# Reading the Interface Between a Minibinder and a Sel1 Repeat Protein

Our starting design is a 79-residue minibinder that rests two of its helices against a helical surface of its target, a Sel1 repeat family protein from Burkholderiaceae. Every structure and binding effect here is computed rather than measured.

The target, possibly one domain of the full protein: MPSRLTGKYFVNGLETPEKDAASRWFDYAQAQGIDVSRAISLWEDAALPDGDQGRAAVGQAGIRIELPDP

The starting design: PRRLLNQALTVVRYLRRRMSARWLDRFARAVERPGGARRAERIVRREIGRVPDEAMPLAVFLKKLVRSYIEAIERAARN

The predicted pose of the binder on its target:
């Protein structure tokens, strides 16, 4: 079963497995006092083609996401 | 410790939207019981290899939350 959202994840410029990047995001969000439901929504948004809000938010934790194509 | 427990249960609720898995119910029951946190940790560790890719980030977060919860309980018990 291939992942439809197999993008590349970078933490401070270093290519990082998605689940480790997600762990960093949730740790950051928890430390910043961001509600868990909001943190989940932002992470999901960051993987969408038009997910600028989510990508900006996770960027504050040093995370950059390269979506596949084009 | 109560904040961490509530966060873990919130993640369980969101995971149920991504997958139908009986181990989520077993996890929730275990983590809510006095002394059940380590059993809950064993449940998620056993099942995480079978979690679908779309739910994997949330499942990893759940695993971290239960570990943090255990650490908080154990720290409080030393007091």
């Amino acid at each position: 079963m291939p992942s439809r959202l197999t993008g590349k994840y970078f933490v401070n410029g270093l290519e990082t497995p998605e689940k480790d990047a997600a762990s960093r995001w949730f740790d950051y969000a928890q430390a910043q006092g961001i509600d868990v439901s909001r943190a989940i929504s932002l992470w999901e948004d960051a993987a969408l083609p038009d997910g600028d809000q989510g990508r900006a938010a996770v960027g504050q934790a040093g995370i950059r996401i390269e979506l596949p194509d084009p | 410790p109560r904040r961490l427990l509530n966060q873990a249960l919130t993640v369980v609720r969101y995971l149920r939207r991504r997958m139908s898995a009986r181990w989520l119910d077993r996890f929730a029951r275990a983590v809510e019981r006095p002394g059940g946190a380590r059993r809950a940790e064993r449940i998620v560790r056993r099942e995480i290899g079978r979690v679908p890719d779309e739910a994997m980030p949330l499942a990893v977060f759940l695993k971290k939350l239960v570990r943090s919860y255990i650490e908080a309980i154990e720290r409080a018990a030393r007091n």

On the binder's helix 1, Gln7 hydrogen-bonds to target Gln30 and joins Thr10 against target Val36, while Tyr14 and Arg18 face target Ser37, Ile40 and Glu44. On helix 4, Pro57, Leu58 and Phe61 together cover target Glu18, Ala22, Phe26 and Ile40, and binder Lys64 forms a salt bridge with target Asp27.

## Helix 1 and the surface around target Glu44

Binder Tyr14 lies against target Ser37 and Ile40. How would you describe the impact of Y14R on binding?

Prediction: Strongly positive, and this design becomes the current lead. Arg14 still rests on target Ile40, but also hydrogen-bonds to Ser41 and to both the side chain and backbone of Ser37, and forms a salt bridge with Glu44. Its hydrocarbon stem and charged tip probably suit this mixed nonpolar and polar surface.

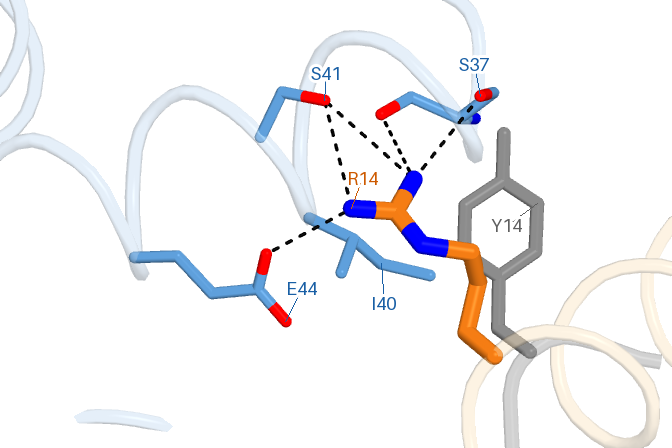
Y14R, with the old side chain in gray, the new one in orange, and target Ser37, Ile40, Ser41 and Glu44 in blue. The close-ups each come from a single predicted structure, whose polar contacts are dashed; some don't hold up in repeat predictions, and the text doesn't count them.

Binder Arg18 pairs with target Glu44 and sits near target Arg4. Should R18K be avoided?

Prediction: No, it is expected to boost binding, and the change is kept. Lys18 preserves the salt bridge without the close approach to target Arg4, which likely eases repulsion between positive charges.

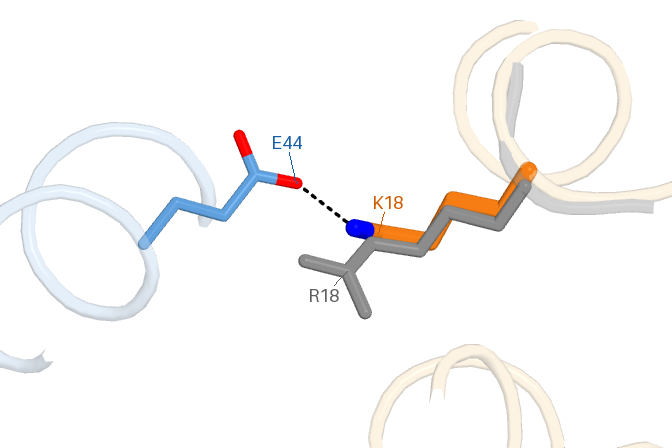
R18K beside target Glu44.

Binder Arg14 engages target Ser37, Ile40, Ser41 and Glu44. Does R14T improve recognition of the target?

Prediction: No, modelled recognition is far worse than with the current lead. No reliable bound arrangement emerges, so we can only infer that threonine is too short to replace arginine's polar contacts.

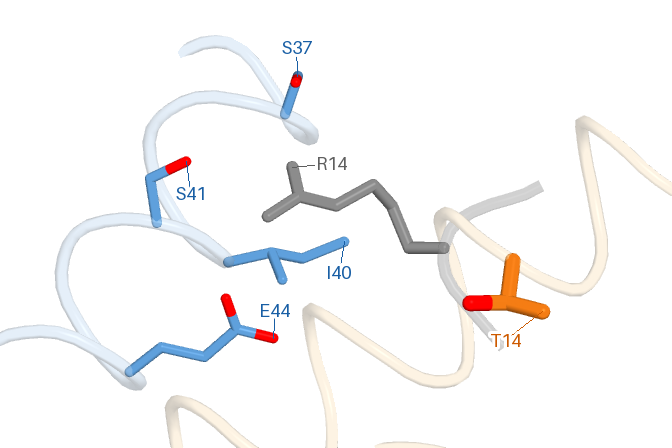
R14T laid onto the current lead's pose, with target Ser37, Ile40, Ser41 and Glu44.

R14V puts a nonpolar side chain in place of that same arginine. How does it change affinity?

Prediction: It probably lowers it sharply, so Arg14 stays. Val14 touches only target Ile40, suggesting that nonpolar contact cannot make up for the missing hydrogen bonds and salt bridge.

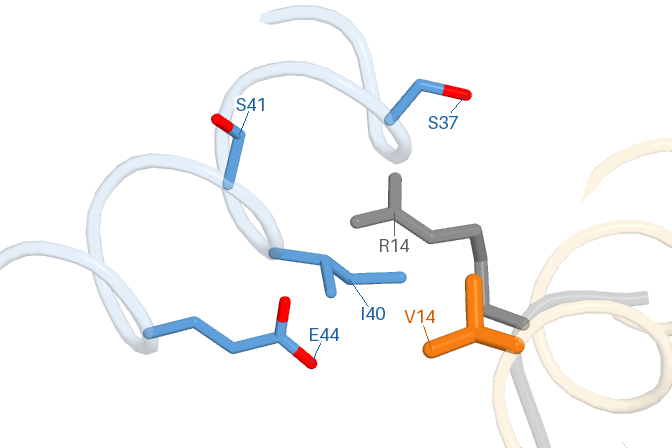
R14V among target Ser37, Ile40, Ser41 and Glu44.

## The nonpolar patch at target Phe26, Val36 and Ile40

On helix 4, binder Leu58 nestles against target Phe26 and Ile40. What impact would you expect from L58V?

Prediction: A strongly negative one. Val58 keeps target Ile40 but loses Phe26, and the binder shifts. Its Thr10 parts from target Ser37, and its Met56 from target Lys19. Leucine's extra reach seems to help seat the whole binder.

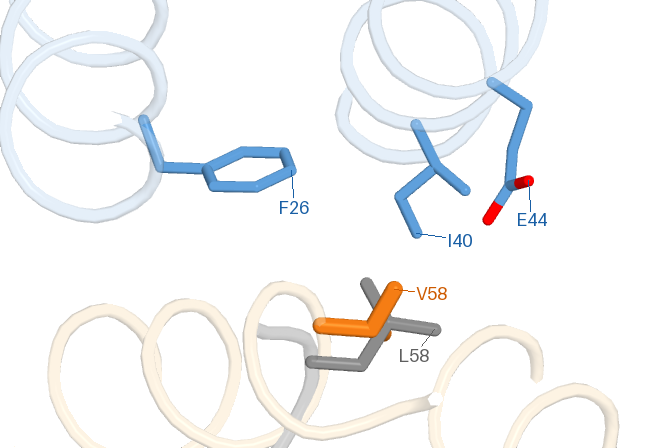
L58V with target Phe26, Ile40 and Glu44.

On helix 1, binder Thr10 touches target Val36 and Ser37. Should we steer clear of T10L?

Prediction: Yes, computed binding drops steeply. Leu10 contacts only target Ser37, and binder Arg14 loses its hydrogen bond to that serine's backbone. The bulkier side chain may disturb the close fit of helix 1.

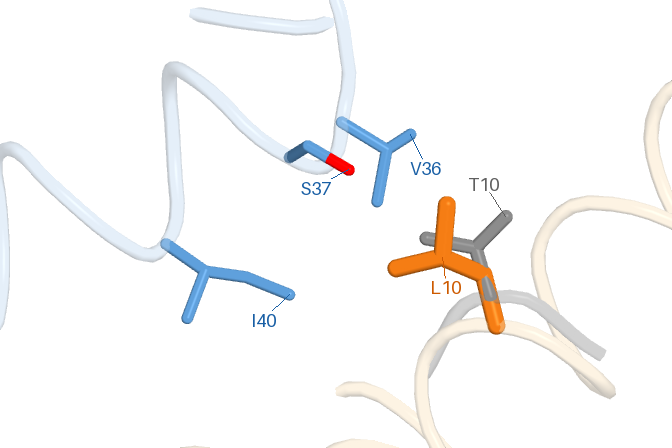
T10L with target Val36, Ser37 and Ile40.

Return to binder Leu58, which spans target Phe26 and Ile40. Does L58D confer better recognition?

Prediction: No, recognition is expected to worsen greatly, and the binder cannot be placed with confidence. Burying a carboxylate against nonpolar side chains would mean stripping away its water with little in return, a likely explanation.

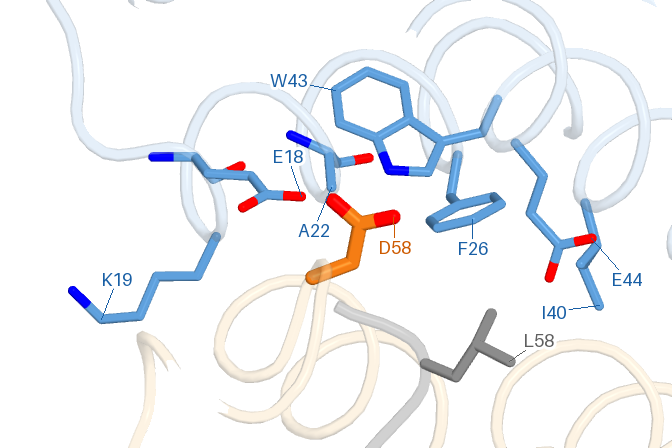
L58D laid onto the current lead's pose, near target Ala22, Phe26, Ile40 and Trp43.

## Helix 4 along target residues 18 to 30

Binder Met56 leans on target Lys19. What does M56Q do to affinity?

Prediction: It probably leaves it about the same, and the current lead stands. Gln56 only grazes the lysine, which suggests that the methionine's contact contributes little.

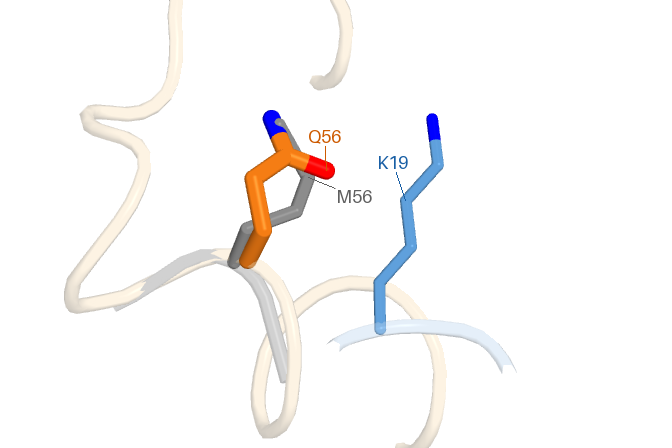
M56Q beside target Lys19.

Binder Phe61 sits among target Phe26, Gln30 and Val36. How would you judge F61Y, which adds a hydroxyl?

Prediction: Negative, most likely. Tyr61 keeps target Phe26 and Val36 and hydrogen-bonds to Gln30, but binder Thr10 loses contact with target Ser37. The new bond may not repay the cost of fitting a polar group here.

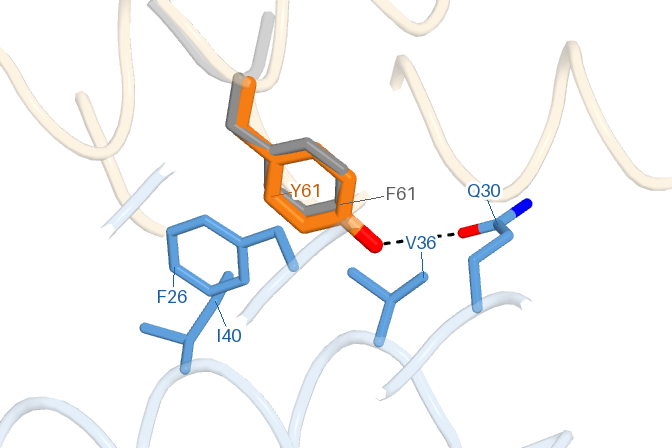
F61Y with target Phe26, Gln30, Val36 and Ile40.

Binder Pro57 rests against target Glu18 and Ala22. Is P57G a change to avoid?

Prediction: Yes, modelled binding drops. Gly57 merely brushes target Ala22 and Phe26. Removing proline's ring probably costs both contact surface and backbone rigidity.

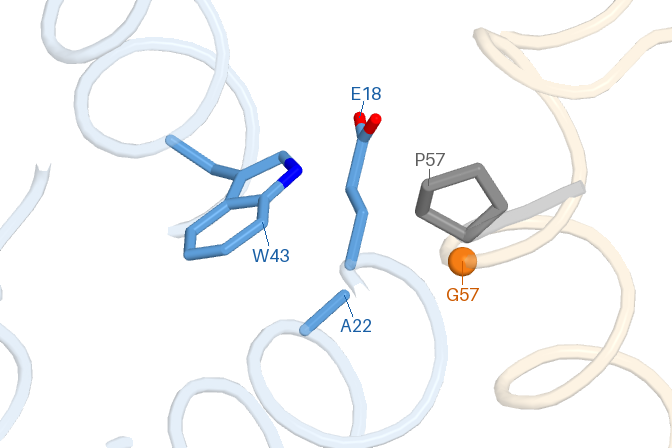
P57G with target Glu18, Ala22 and Trp43.

Binder Val60 makes no consistent contact with the target. Does V60L improve recognition?

Prediction: Yes, computed recognition improves, and this design becomes the current lead. Leu60 reaches target Lys19, whose long hydrocarbon stem can suit a nonpolar partner. That gain apparently outweighs a lost hydrogen bond between binder Lys64 and target Ser23.

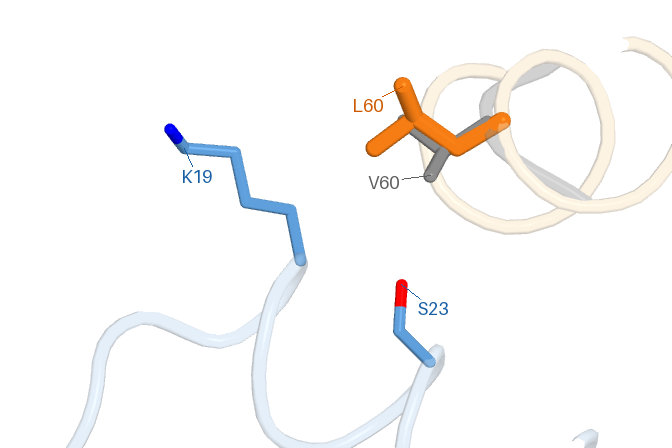
V60L with target Lys19 and Ser23.

## The site formed by target Phe26, Gln30 and Val36

With Leu60 beside it, binder Phe61 still touches target Phe26, Gln30 and Val36. How does F61Y change affinity in this setting?

Prediction: It probably lowers it again. Of those target partners, Tyr61 now retains only Phe26. The hydroxyl seems to fit poorly with either neighbour at binder position 60.

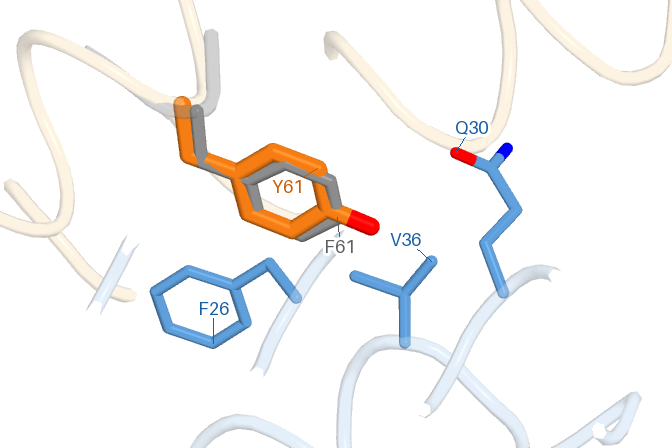
F61Y with target Phe26, Gln30 and Val36.

F61M trades the ring at that same site for a flexible nonpolar chain. How would you describe its impact?

Prediction: Strongly negative, most likely. Met61 touches target Phe26, Val36 and Ile40 but not Gln30, which also loses its hydrogen bond from binder Gln7. Binder Lys64 regains its bond to target Ser23, but that does not compensate. The flat ring may supply a shape that methionine cannot.

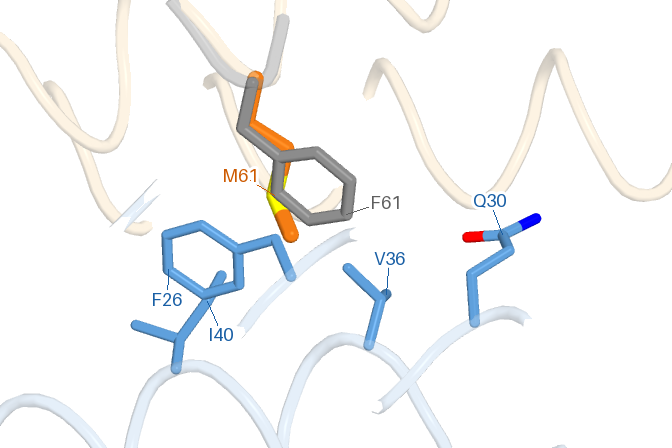
F61M among target Phe26, Gln30, Val36 and Ile40.

F61W offers those same target residues a larger ring system than binder Phe61 does. Should it be avoided?

Prediction: Yes, expected binding falls sharply. Trp61 also contacts target Phe26, Val36 and Ile40 while giving up Gln30. Taken together, the changes here suggest that the site prefers phenylalanine's particular size and shape, and that being aromatic or nonpolar is not enough.

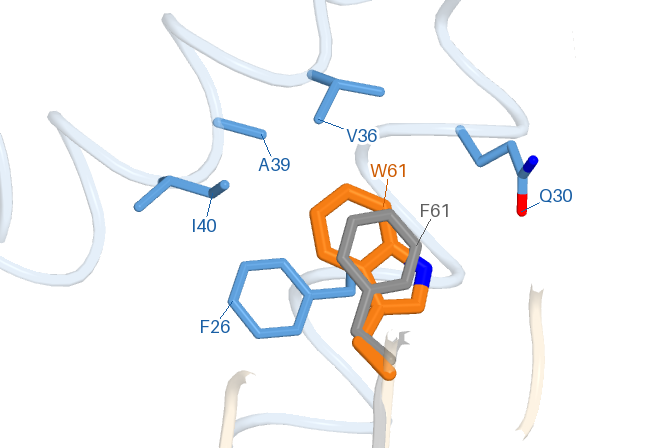
F61W with target Phe26, Gln30, Val36, Ala39 and Ile40.

## Helix 4 at binder positions 54 and 58

Binder Glu54 makes only glancing contact with target Arg4. Does E54A confer improved recognition?

Prediction: No, modelled recognition is essentially unaffected, and the change is not kept. Ala54 has no lasting target contact. The opposite charges were probably too loosely associated to matter.

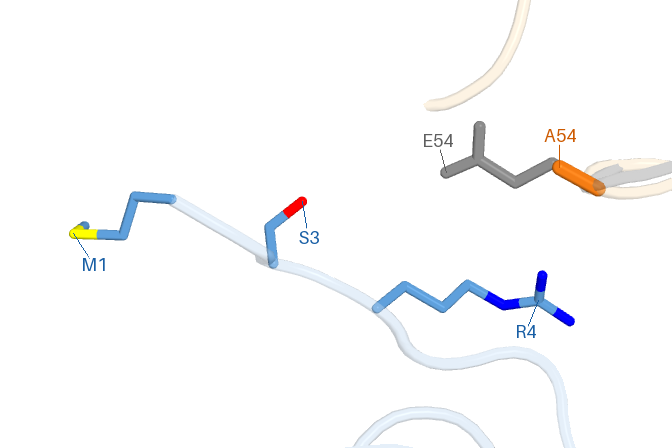
E54A with target Met1, Ser3 and Arg4.

L58N replaces binder Leu58, against target Phe26 and Ile40, with an uncharged polar residue of similar size. How does affinity respond?

Prediction: It probably falls a long way, and no dependable bound arrangement is found. Aspartate's charge is therefore unlikely to be the whole story. Considered with valine, these results suggest that position 58 needs both reach and nonpolar character.

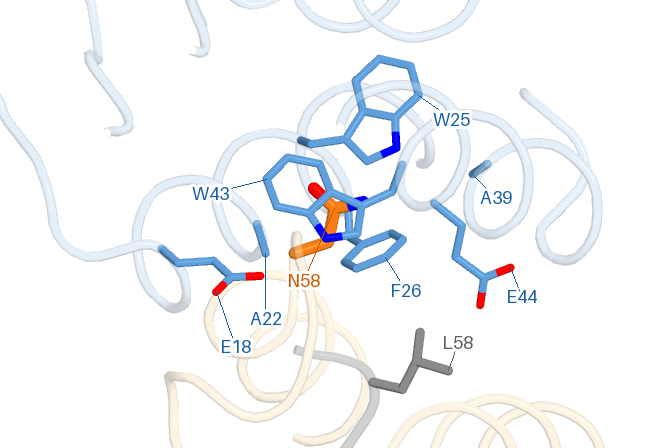
L58N laid onto the current lead's pose, near target Ala22, Trp25, Phe26 and Trp43.

## The interface as a whole

The best design overall carries Y14R+R18K+V60L. It is predicted to bind far better than the starting design, and its interface is modelled with confidence.

Its sequence: PRRLLNQALTVVRRLRRKMSARWLDRFARAVERPGGARRAERIVRREIGRVPDEAMPLALFLKKLVRSYIEAIERAARN

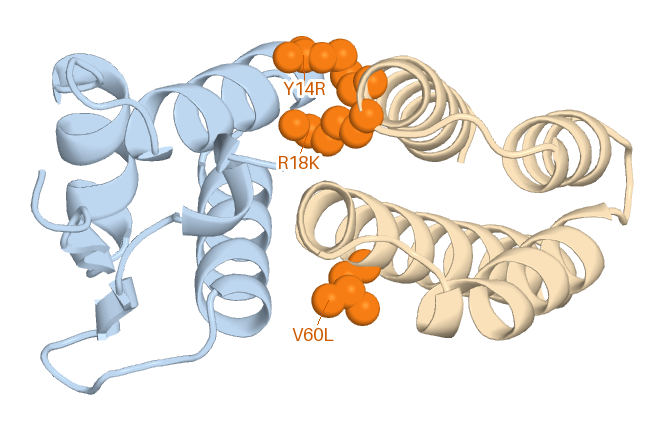
The whole final complex, with the target in pale blue, the binder in pale orange, and the side chains changed by Y14R+R18K+V60L as orange spheres.

So what does this target want from a binder? On helix 1, the predictions favor a long, positively charged hydrogen-bond donor, Arg14, that reaches across target Ile40 to Ser37, Ser41 and Glu44. They also favor a compact Thr10, and a Lys18 that pairs with target Glu44 without crowding target Arg4.

On helix 4, they favor closely fitted nonpolar side chains: Leu58 and Phe61 around target Phe26, Pro57 against target Ala22, and Leu60 reaching target Lys19. Binder positions 54 and 56 appear more tolerant, though each is tested with just one change.

In the binder, the predictions argue against short side chains at 14, leucine's bulk at 10, glycine at 57, shorter or polar residues at 58, and tyrosine, methionine or tryptophan at 61.